Engineer: The target is the nucleotide-binding protein RC1_3464 from Rhodospirillum centenum. Its site is mostly helical and rich in arginine, with a phenylalanine among the polar residues. The binder is a 73-residue minibinder.

Target sequence: MPSFDIVSKTDLAEVQNAIDGVLRELQNRFDFKGSKSTIERKENEITLHTEDKTKLSQLQEMVKGYFVRRKLDPGALDWGREENAAGGTLRQVVTVRQGIDQDLAKKIVKAVKDSKMKVQASIQGDELRITGKKIDDLQECIRLVKGLKIEQPLQYVNFRD

Starting binder: SEAKRRELEENIYIAPNEAEALAFNFGQLLRRVESGKATREQLLETMDFIIGVAEEHERTLKAVRKLIKEVVQ

Predicted starting complex, target first:
Amino acid sequence: MPSFDIVSKTDLAEVQNAIDGVLRELQNRFDFKGSKSTIERKENEITLHTEDKTKLSQLQEMVKGYFVRRKLDPGALDWGREENAAGGTLRQVVTVRQGIDQDLAKKIVKAVKDSKMKVQASIQGDELRITGKKIDDLQECIRLVKGLKIEQPLQYVNFRD
Amino acid sequence: SEAKRRELEENIYIAPNEAEALAFNFGQLLRRVESGKATREQLLETMDFIIGVAEEHERTLKAVRKLIKEVVQ
């Protein structure tokens, strides 16, 4: 039967390149001269640390801007709470979403089921598989999922038959 | 080489960001002048920082020019 997969993958090497761009801009901006602002990545977590809310907001905008410049979707970013840290500074953990979590997977499956479309959606770990009798039904499913306007970037891959 | 082409592309990506930083830093200088509260030493400190970034930008531009000669034939 015809099928395809819905996945959500973000290139972490390109994420590092975007972060390196932020670091270079911090070095070249006079308003950050003497700042203790940092940005670090470990796996899919990015940690922002800076003196105050104004600089944190500027770091957030830099991260989004460098994502776009590297052709990454800022919708992959899950912005954690802005937390107070030592010495009256601010810290924020930003997670790069990888894969489709259970809540998003259930939301997509429910939308497909409620549409009464002639396709079946199944959860395959951190991916979804969409199966149907006709390729046209698969194409309609893609339009439905795109119409949900999910912020996290999705890719439609592994088309069969 | 493929490594040289990648180096060219990365420097081309970096150059506009340096130019944007220069423009932003001159905005900071202008605001400090307009405030009337900045000392001569503070304004010179701002300008010395701008000069440093401009020197780095010049190095980036020259690197791009050199890499074009090496990569593009």

How do they meet?

Analyst: Every structure and binding effect here is a computed prediction, and none is measured. Binder helix 1 runs from target Y66, R69 and R70 across to the target's N28 to D31 stretch. Helix 2 lies against target N28, R29, F30 and K33.

Engineer: The first mutant combines E10Y, N17D and F24K in helix 1. What do they replace, and how does it fare?

Analyst: Binder E10 forms a salt bridge with target R70, binder N17 hydrogen-bonds to target Y66 and R69, and binder F24 rests on target R29 and D31. The combination is predicted to impair binding severely. No reliable pose emerges, so the cause cannot be traced to one mutation.

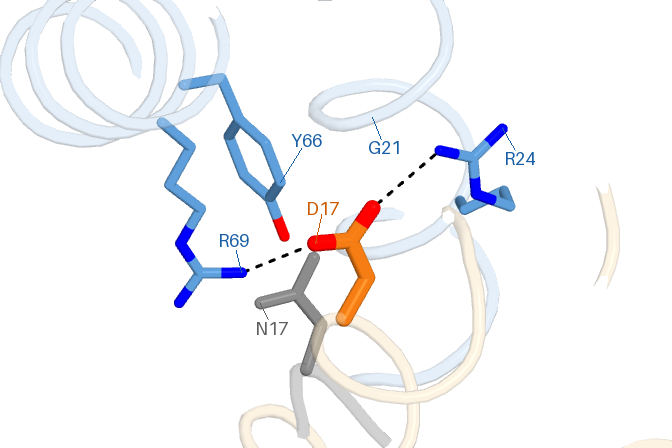
N17D is shown with the old side chain gray, the new one orange, and target G21, R24, Y66 and R69 blue. In every panel, a dashed line is a polar contact in that particular model; the text counts only contacts that most of the models share.

Engineer: What about N17E, T46L and E56K on the starting design?

Analyst: Binder N17 bonds to target Y66 and R69. In helix 2, T46 touches target F30, while E56 has no steady partner. The modelled interaction gets much stronger, and this mutant becomes the incumbent, the design that further mutations build on. Binder E17 pairs with target R24 and touches Y66, L46 lies on target F30, and K56 hydrogen-bonds to target N28. Charge pairing and better nonpolar cover may both help, but their shares are not separable.

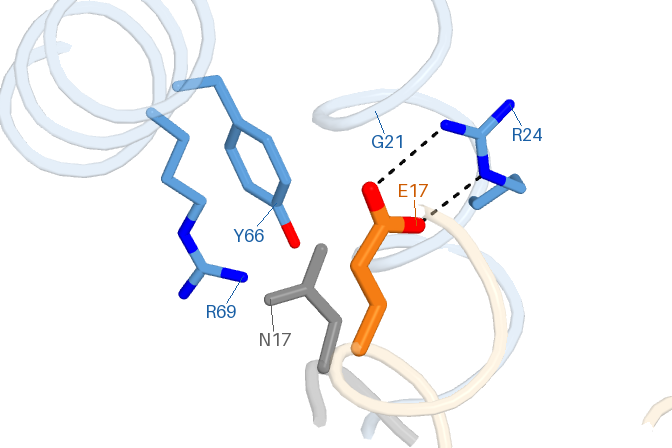
N17E is shown with target G21, R24, Y66 and R69.

Engineer: How does Y13M compare with that incumbent?

Analyst: Binder Y13, in helix 1, leans on target R70. The mutation is predicted to be neutral and is not kept. Methionine only grazes target R69 and R70, suggesting that the ring's contact adds little here.

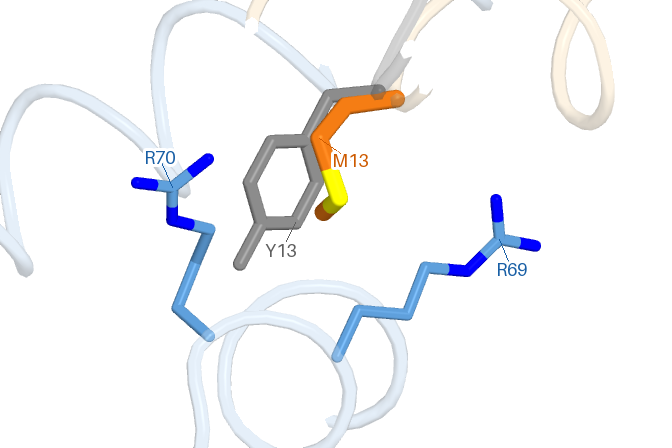
Y13M appears beside target R69 and R70.

Engineer: And Q28L, R40E and L61K together?

Analyst: Binder Q28, in helix 1, touches target D31, whereas R40 and L61 in helix 2 have no lasting target contact. This mutant is predicted to be strongly deleterious, and its placement is uncertain. Reversing a charge or replacing a leucine with lysine might disturb the binder itself, but the contacts offer no explanation.

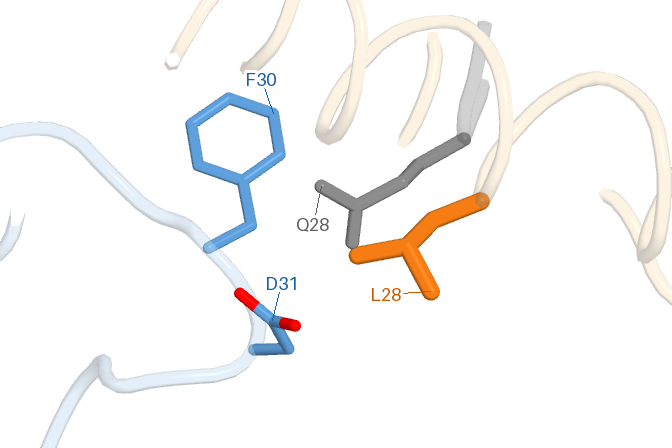
Q28L appears with target F30 and D31.

Engineer: What does E45D do?

Analyst: Binder E45, in helix 2, touches target F30 and forms a salt bridge with target K33. Predicted binding is about the same, so E45 stays. The shorter aspartate keeps the bridge but leaves F30, which binder Q28 now touches. Either acid seems able to reach the lysine.

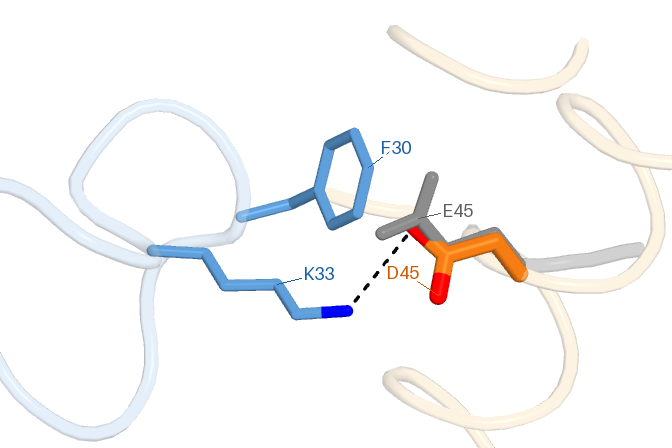
E45D is drawn with target F30 and K33.

Engineer: And E20S, in helix 1?

Analyst: Binder E20 pairs with target R69. The modelled interaction hardly changes, and the incumbent stands. Serine scarcely reaches R69, so that salt bridge probably contributes little, as is common where water competes for the charges.

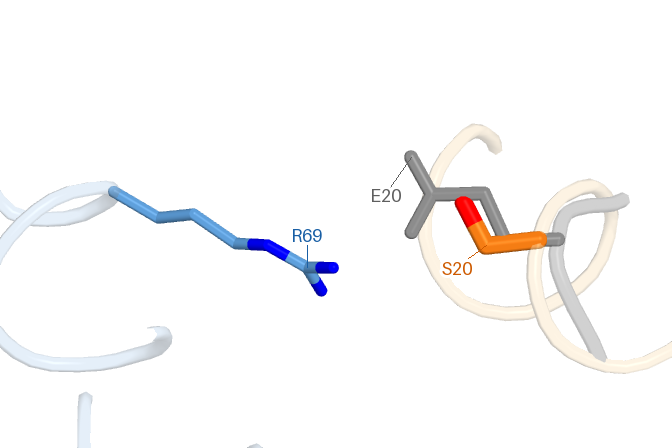
E20S is shown beside target R69.

Engineer: What happens with Y13Q, F24E and Q28Y?

Analyst: The original residues lie against target R70, R29 and D31, respectively. Together the mutations are predicted to impair binding. Binder Q13 hydrogen-bonds to target R70, E24 still touches target R29, and Y28 covers target F30 and D31. An acid near D31 could be unfavorable, though this mutant does not isolate it.

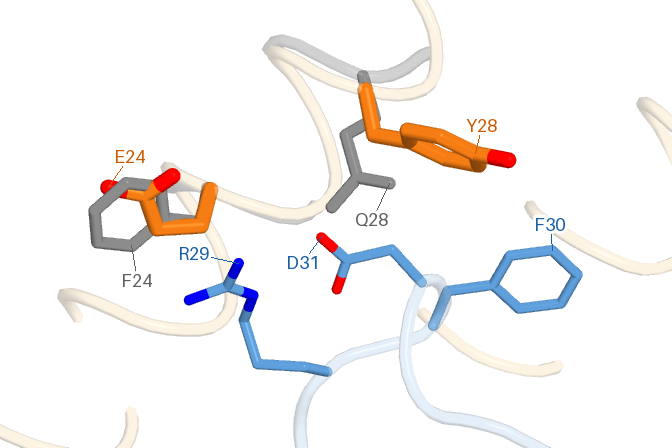
Q28Y and F24E appear with target R29, F30 and D31.

Engineer: What about Q28L alone?

Analyst: Binder Q28 touches only target D31. The mutation is predicted to improve binding and joins the incumbent. Leucine keeps that contact and also reaches target F30, plausibly giving the ring a better nonpolar neighbor. The earlier loss with Q28L therefore points to R40E, L61K or the combination.

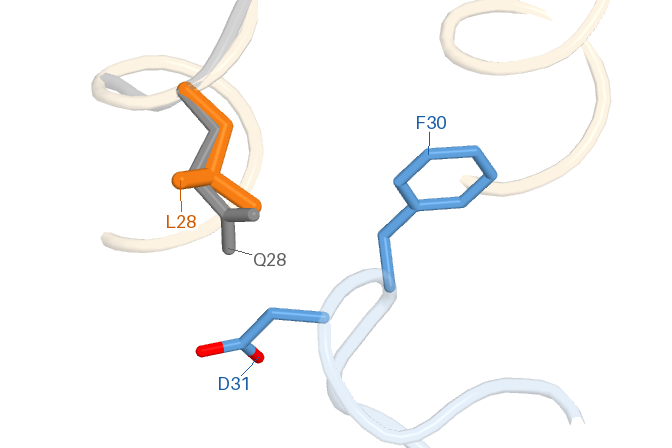
Q28L is drawn beside target F30 and D31.

Engineer: With L28 in place, how does Y13M fare?

Analyst: Binder Y13 still rests on target R70. Again the change is predicted to be neutral, and tyrosine stays. Methionine now settles against R70 too, so that contact apparently needs no ring.

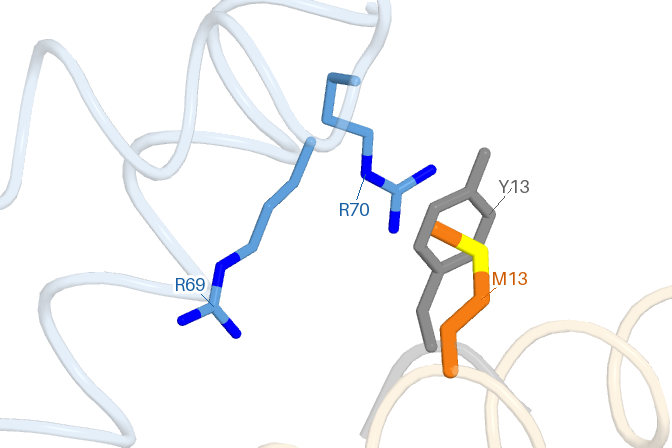
Y13M is shown with target R70.

Engineer: And E45D on this background?

Analyst: Binder E45 meets target F30 and K33 as before. Modelled binding holds level, and the mutation is not adopted. Aspartate preserves both the packing and the salt bridge, again suggesting that the acid's length matters little.

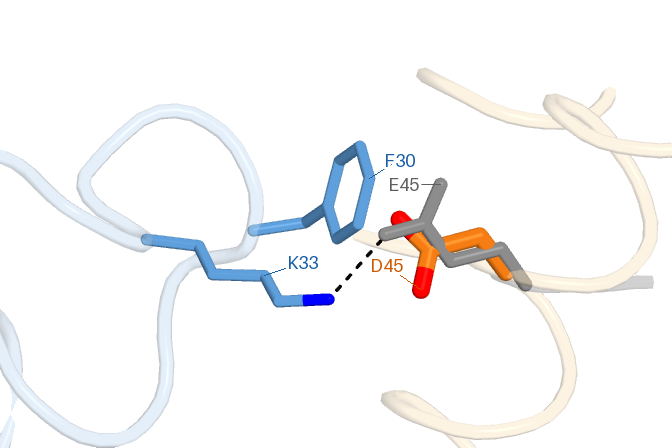
E45D appears beside target F30 and K33.

Engineer: What does F49L do in helix 2?

Analyst: Binder F49 spans target N28, R29, F30 and K33. The modelled interaction gets much weaker. Leucine retains only R29 and F30. Elsewhere, binder L28 loses target D31, and binder E10 sits near the like-charged target E14. The broad aromatic ring probably fills a space that leucine cannot, and may help seat the whole binder.

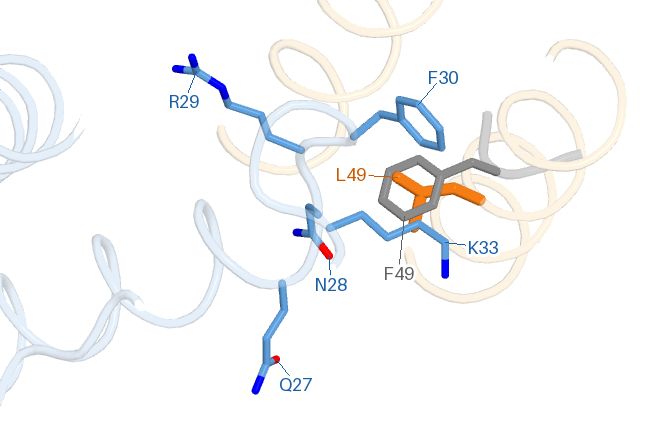
F49L is shown among target Q27, N28, R29, F30 and K33.

Engineer: And F24D by itself?

Analyst: Binder F24 lies across target R29 and D31. The mutation is predicted to be deleterious. Aspartate gains a salt bridge with R29, yet neither it nor binder L28 touches D31. Lost packing and an acid near target D31 likely outweigh the new charge pair, which also fits the mutant containing F24E.

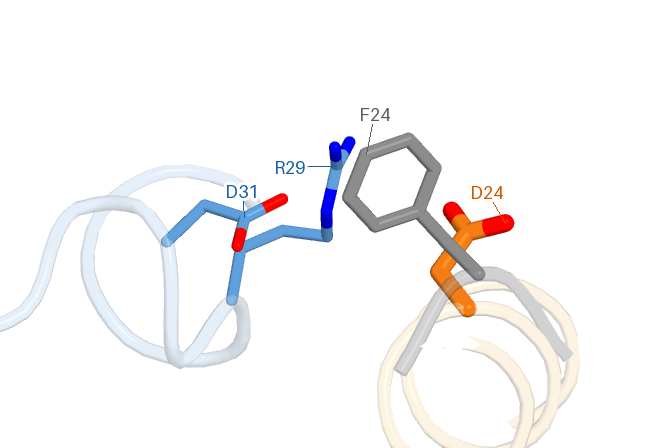
F24D appears with target R29 and D31.

Engineer: What about its neighbor, with N25S?

Analyst: Binder N25 hydrogen-bonds to the backbone of target N28 and F30. Serine is predicted to impair binding greatly, leaving no dependable pose. It is probably too short to replace the amide's bonds. Because backbone groups have little freedom to move, bonds to them may fix the binder's alignment.

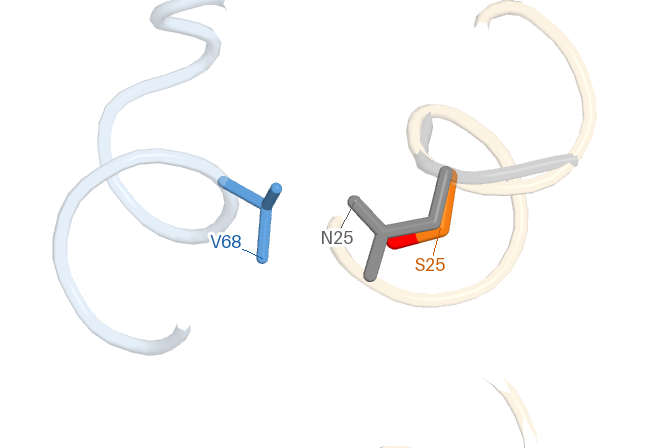
N25S is shown with target V68, with the old binder laid onto the new pose.

Engineer: How do E20Y, A21Y and K56Q fare together?

Analyst: Binder E20 pairs with target R69, while A21 touches target N28 and K56 hydrogen-bonds to it. The set is predicted to be neutral and is not carried forward. Binder Y20 hydrogen-bonds to target E25, and Y21 lies against target R24, E25 and N28, but binder Q56 and V53 lack contact with N28. Gains and losses may cancel.

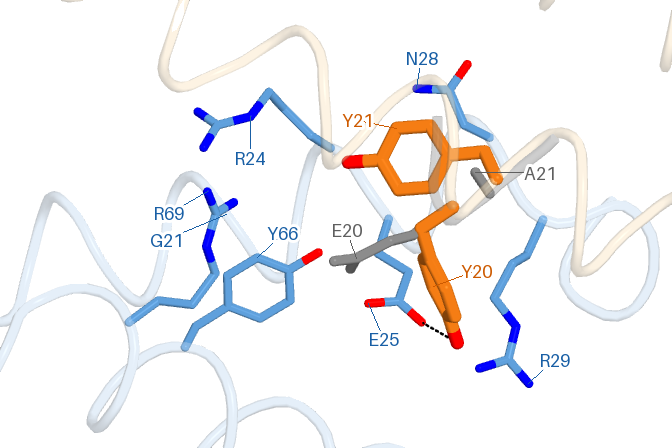
A21Y and E20Y appear with target G21, R24, E25, N28, R29, Y66 and R69.

Engineer: What happens with L46W?

Analyst: Binder L46 sits against target F30. With tryptophan, the modelled interaction gets weaker. W46 still touches F30, but binder L28 and R32 lose it, and binder F24 loses target D31. The bulky indole seems to crowd out its neighbors around the target's ring.

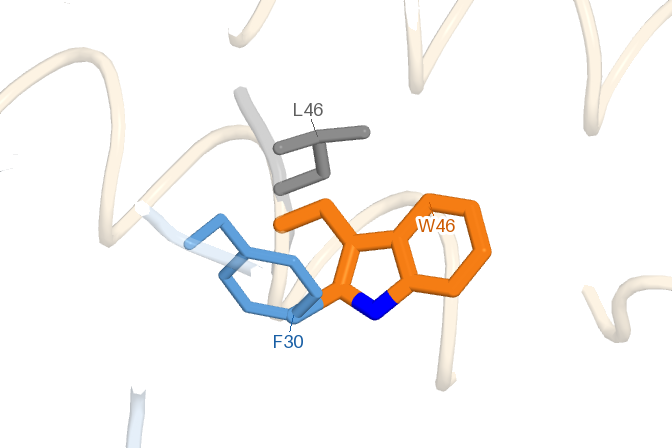
L46W is drawn beside target F30.

Engineer: And V53L, further along helix 2?

Analyst: Binder V53 touches target N28. Predicted binding is essentially unchanged, so valine remains. Leucine makes the same contact, and its extra carbon apparently finds nothing more to cover.

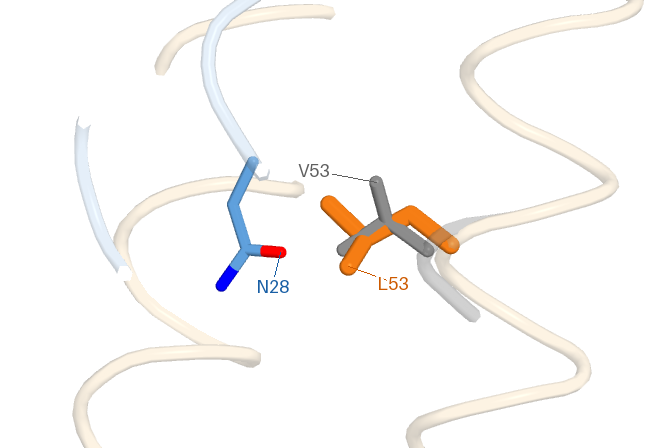
V53L is shown with target N28.

Engineer: What about Y13E, F24R and T60R?

Analyst: Binder Y13 rests on target R70 and F24 on target R29 and D31, while T60 in helix 2 has no steady partner. This mutant is predicted to be neutral, leaving the incumbent in place. Binder E13 forms a salt bridge with target R70, and R60 stays unengaged. The arginine at binder position 24 lies along target R29 despite their like charges, and binder L28 loses target D31. Arginine's long chain may partly replace the ring, or the new bridge may offset a cost.

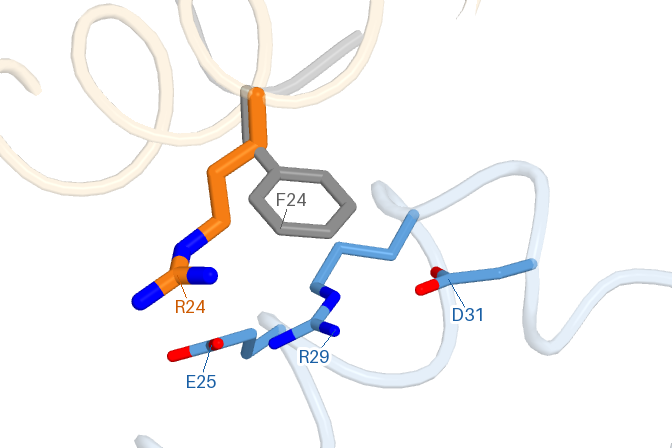
F24R appears with target E25, R29 and D31.

Engineer: How does A21Q do?

Analyst: Binder A21, in helix 1, contacts target N28. The modelled interaction is about as strong as before, and alanine stays. Glutamine reaches target E25 and hydrogen-bonds to target N28 and Y66. Those bonds may only repay the cost of stripping water from the amide.

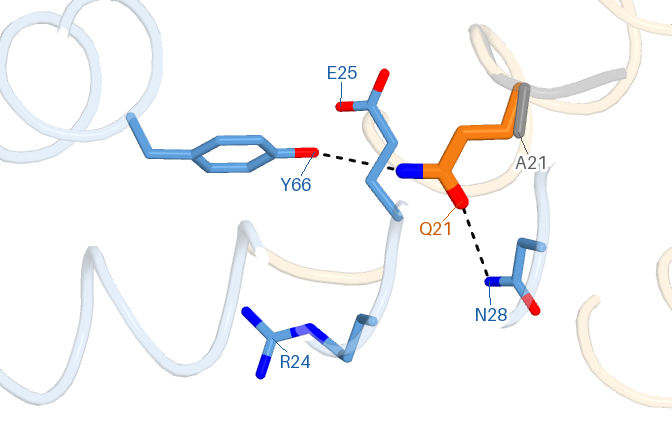
A21Q is drawn with target R24, E25, N28 and Y66.

Engineer: And E17I?

Analyst: Binder E17 forms a salt bridge with target R24 and touches target Y66. The mutation is predicted to be slightly beneficial and is kept. Isoleucine gives up the bridge but nestles against target G21, R24, E25 and Y66. Binder Y13 also reaches target G21 and hydrogen-bonds to the backbone of target N17. A branched nonpolar side chain plausibly suits the space that glycine leaves on the target helix.

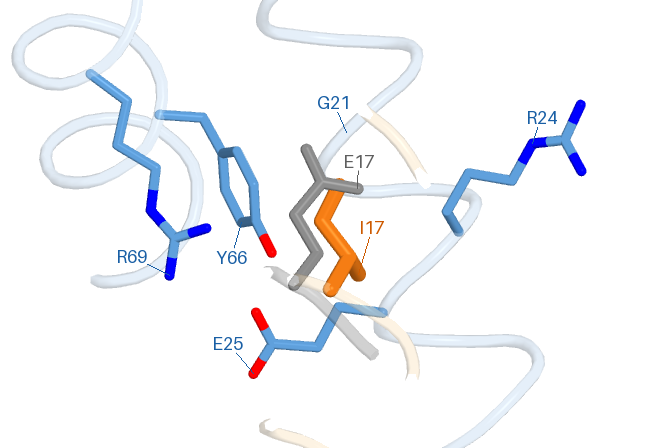
E17I is shown among target G21, R24, E25, Y66 and R69.

Engineer: Which design ranks best overall?

Analyst: The one carrying N17I, Q28L, T46L and E56K relative to the start. Its predicted binding is far stronger, and its interface is modelled with confidence.

Final binder: SEAKRRELEENIYIAPIEAEALAFNFGLLLRRVESGKATREQLLELMDFIIGVAEKHERTLKAVRKLIKEVVQ

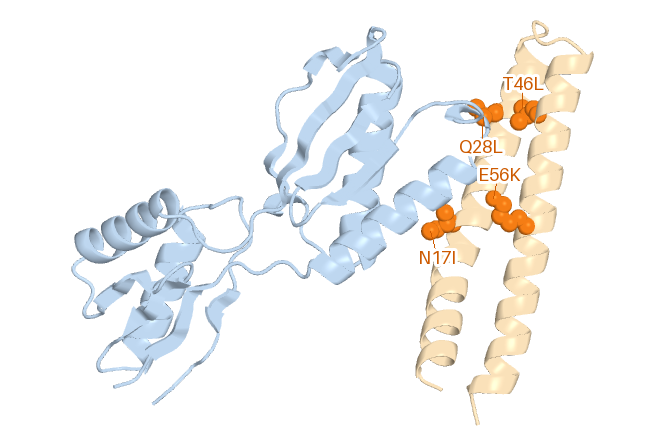
The final complex shows the target pale blue, the binder pale orange, and side chains that differ from the start as orange spheres.

Engineer: What does this target want from a binder?

Analyst: The predictions favor a close fit around target N28 to K33. On the binder, that means asparagine at 25 to bond with the target backbone, a broad aromatic ring at 49, and leucine at 28 against target F30. Leucine at 46 and lysine at 56 also fit, though their predicted benefit appears only in combination. Phenylalanine suits position 24, and isoleucine has a slight edge over glutamate at 17.

Binder positions 13, 20, 21 and 53 tolerate the substitutions tried, and either acid serves at 45. The predictions argue against shortening binder N25 or F49, placing an acid at 24, or putting tryptophan at 46. They also give little reason to trade close packing for an extra salt bridge.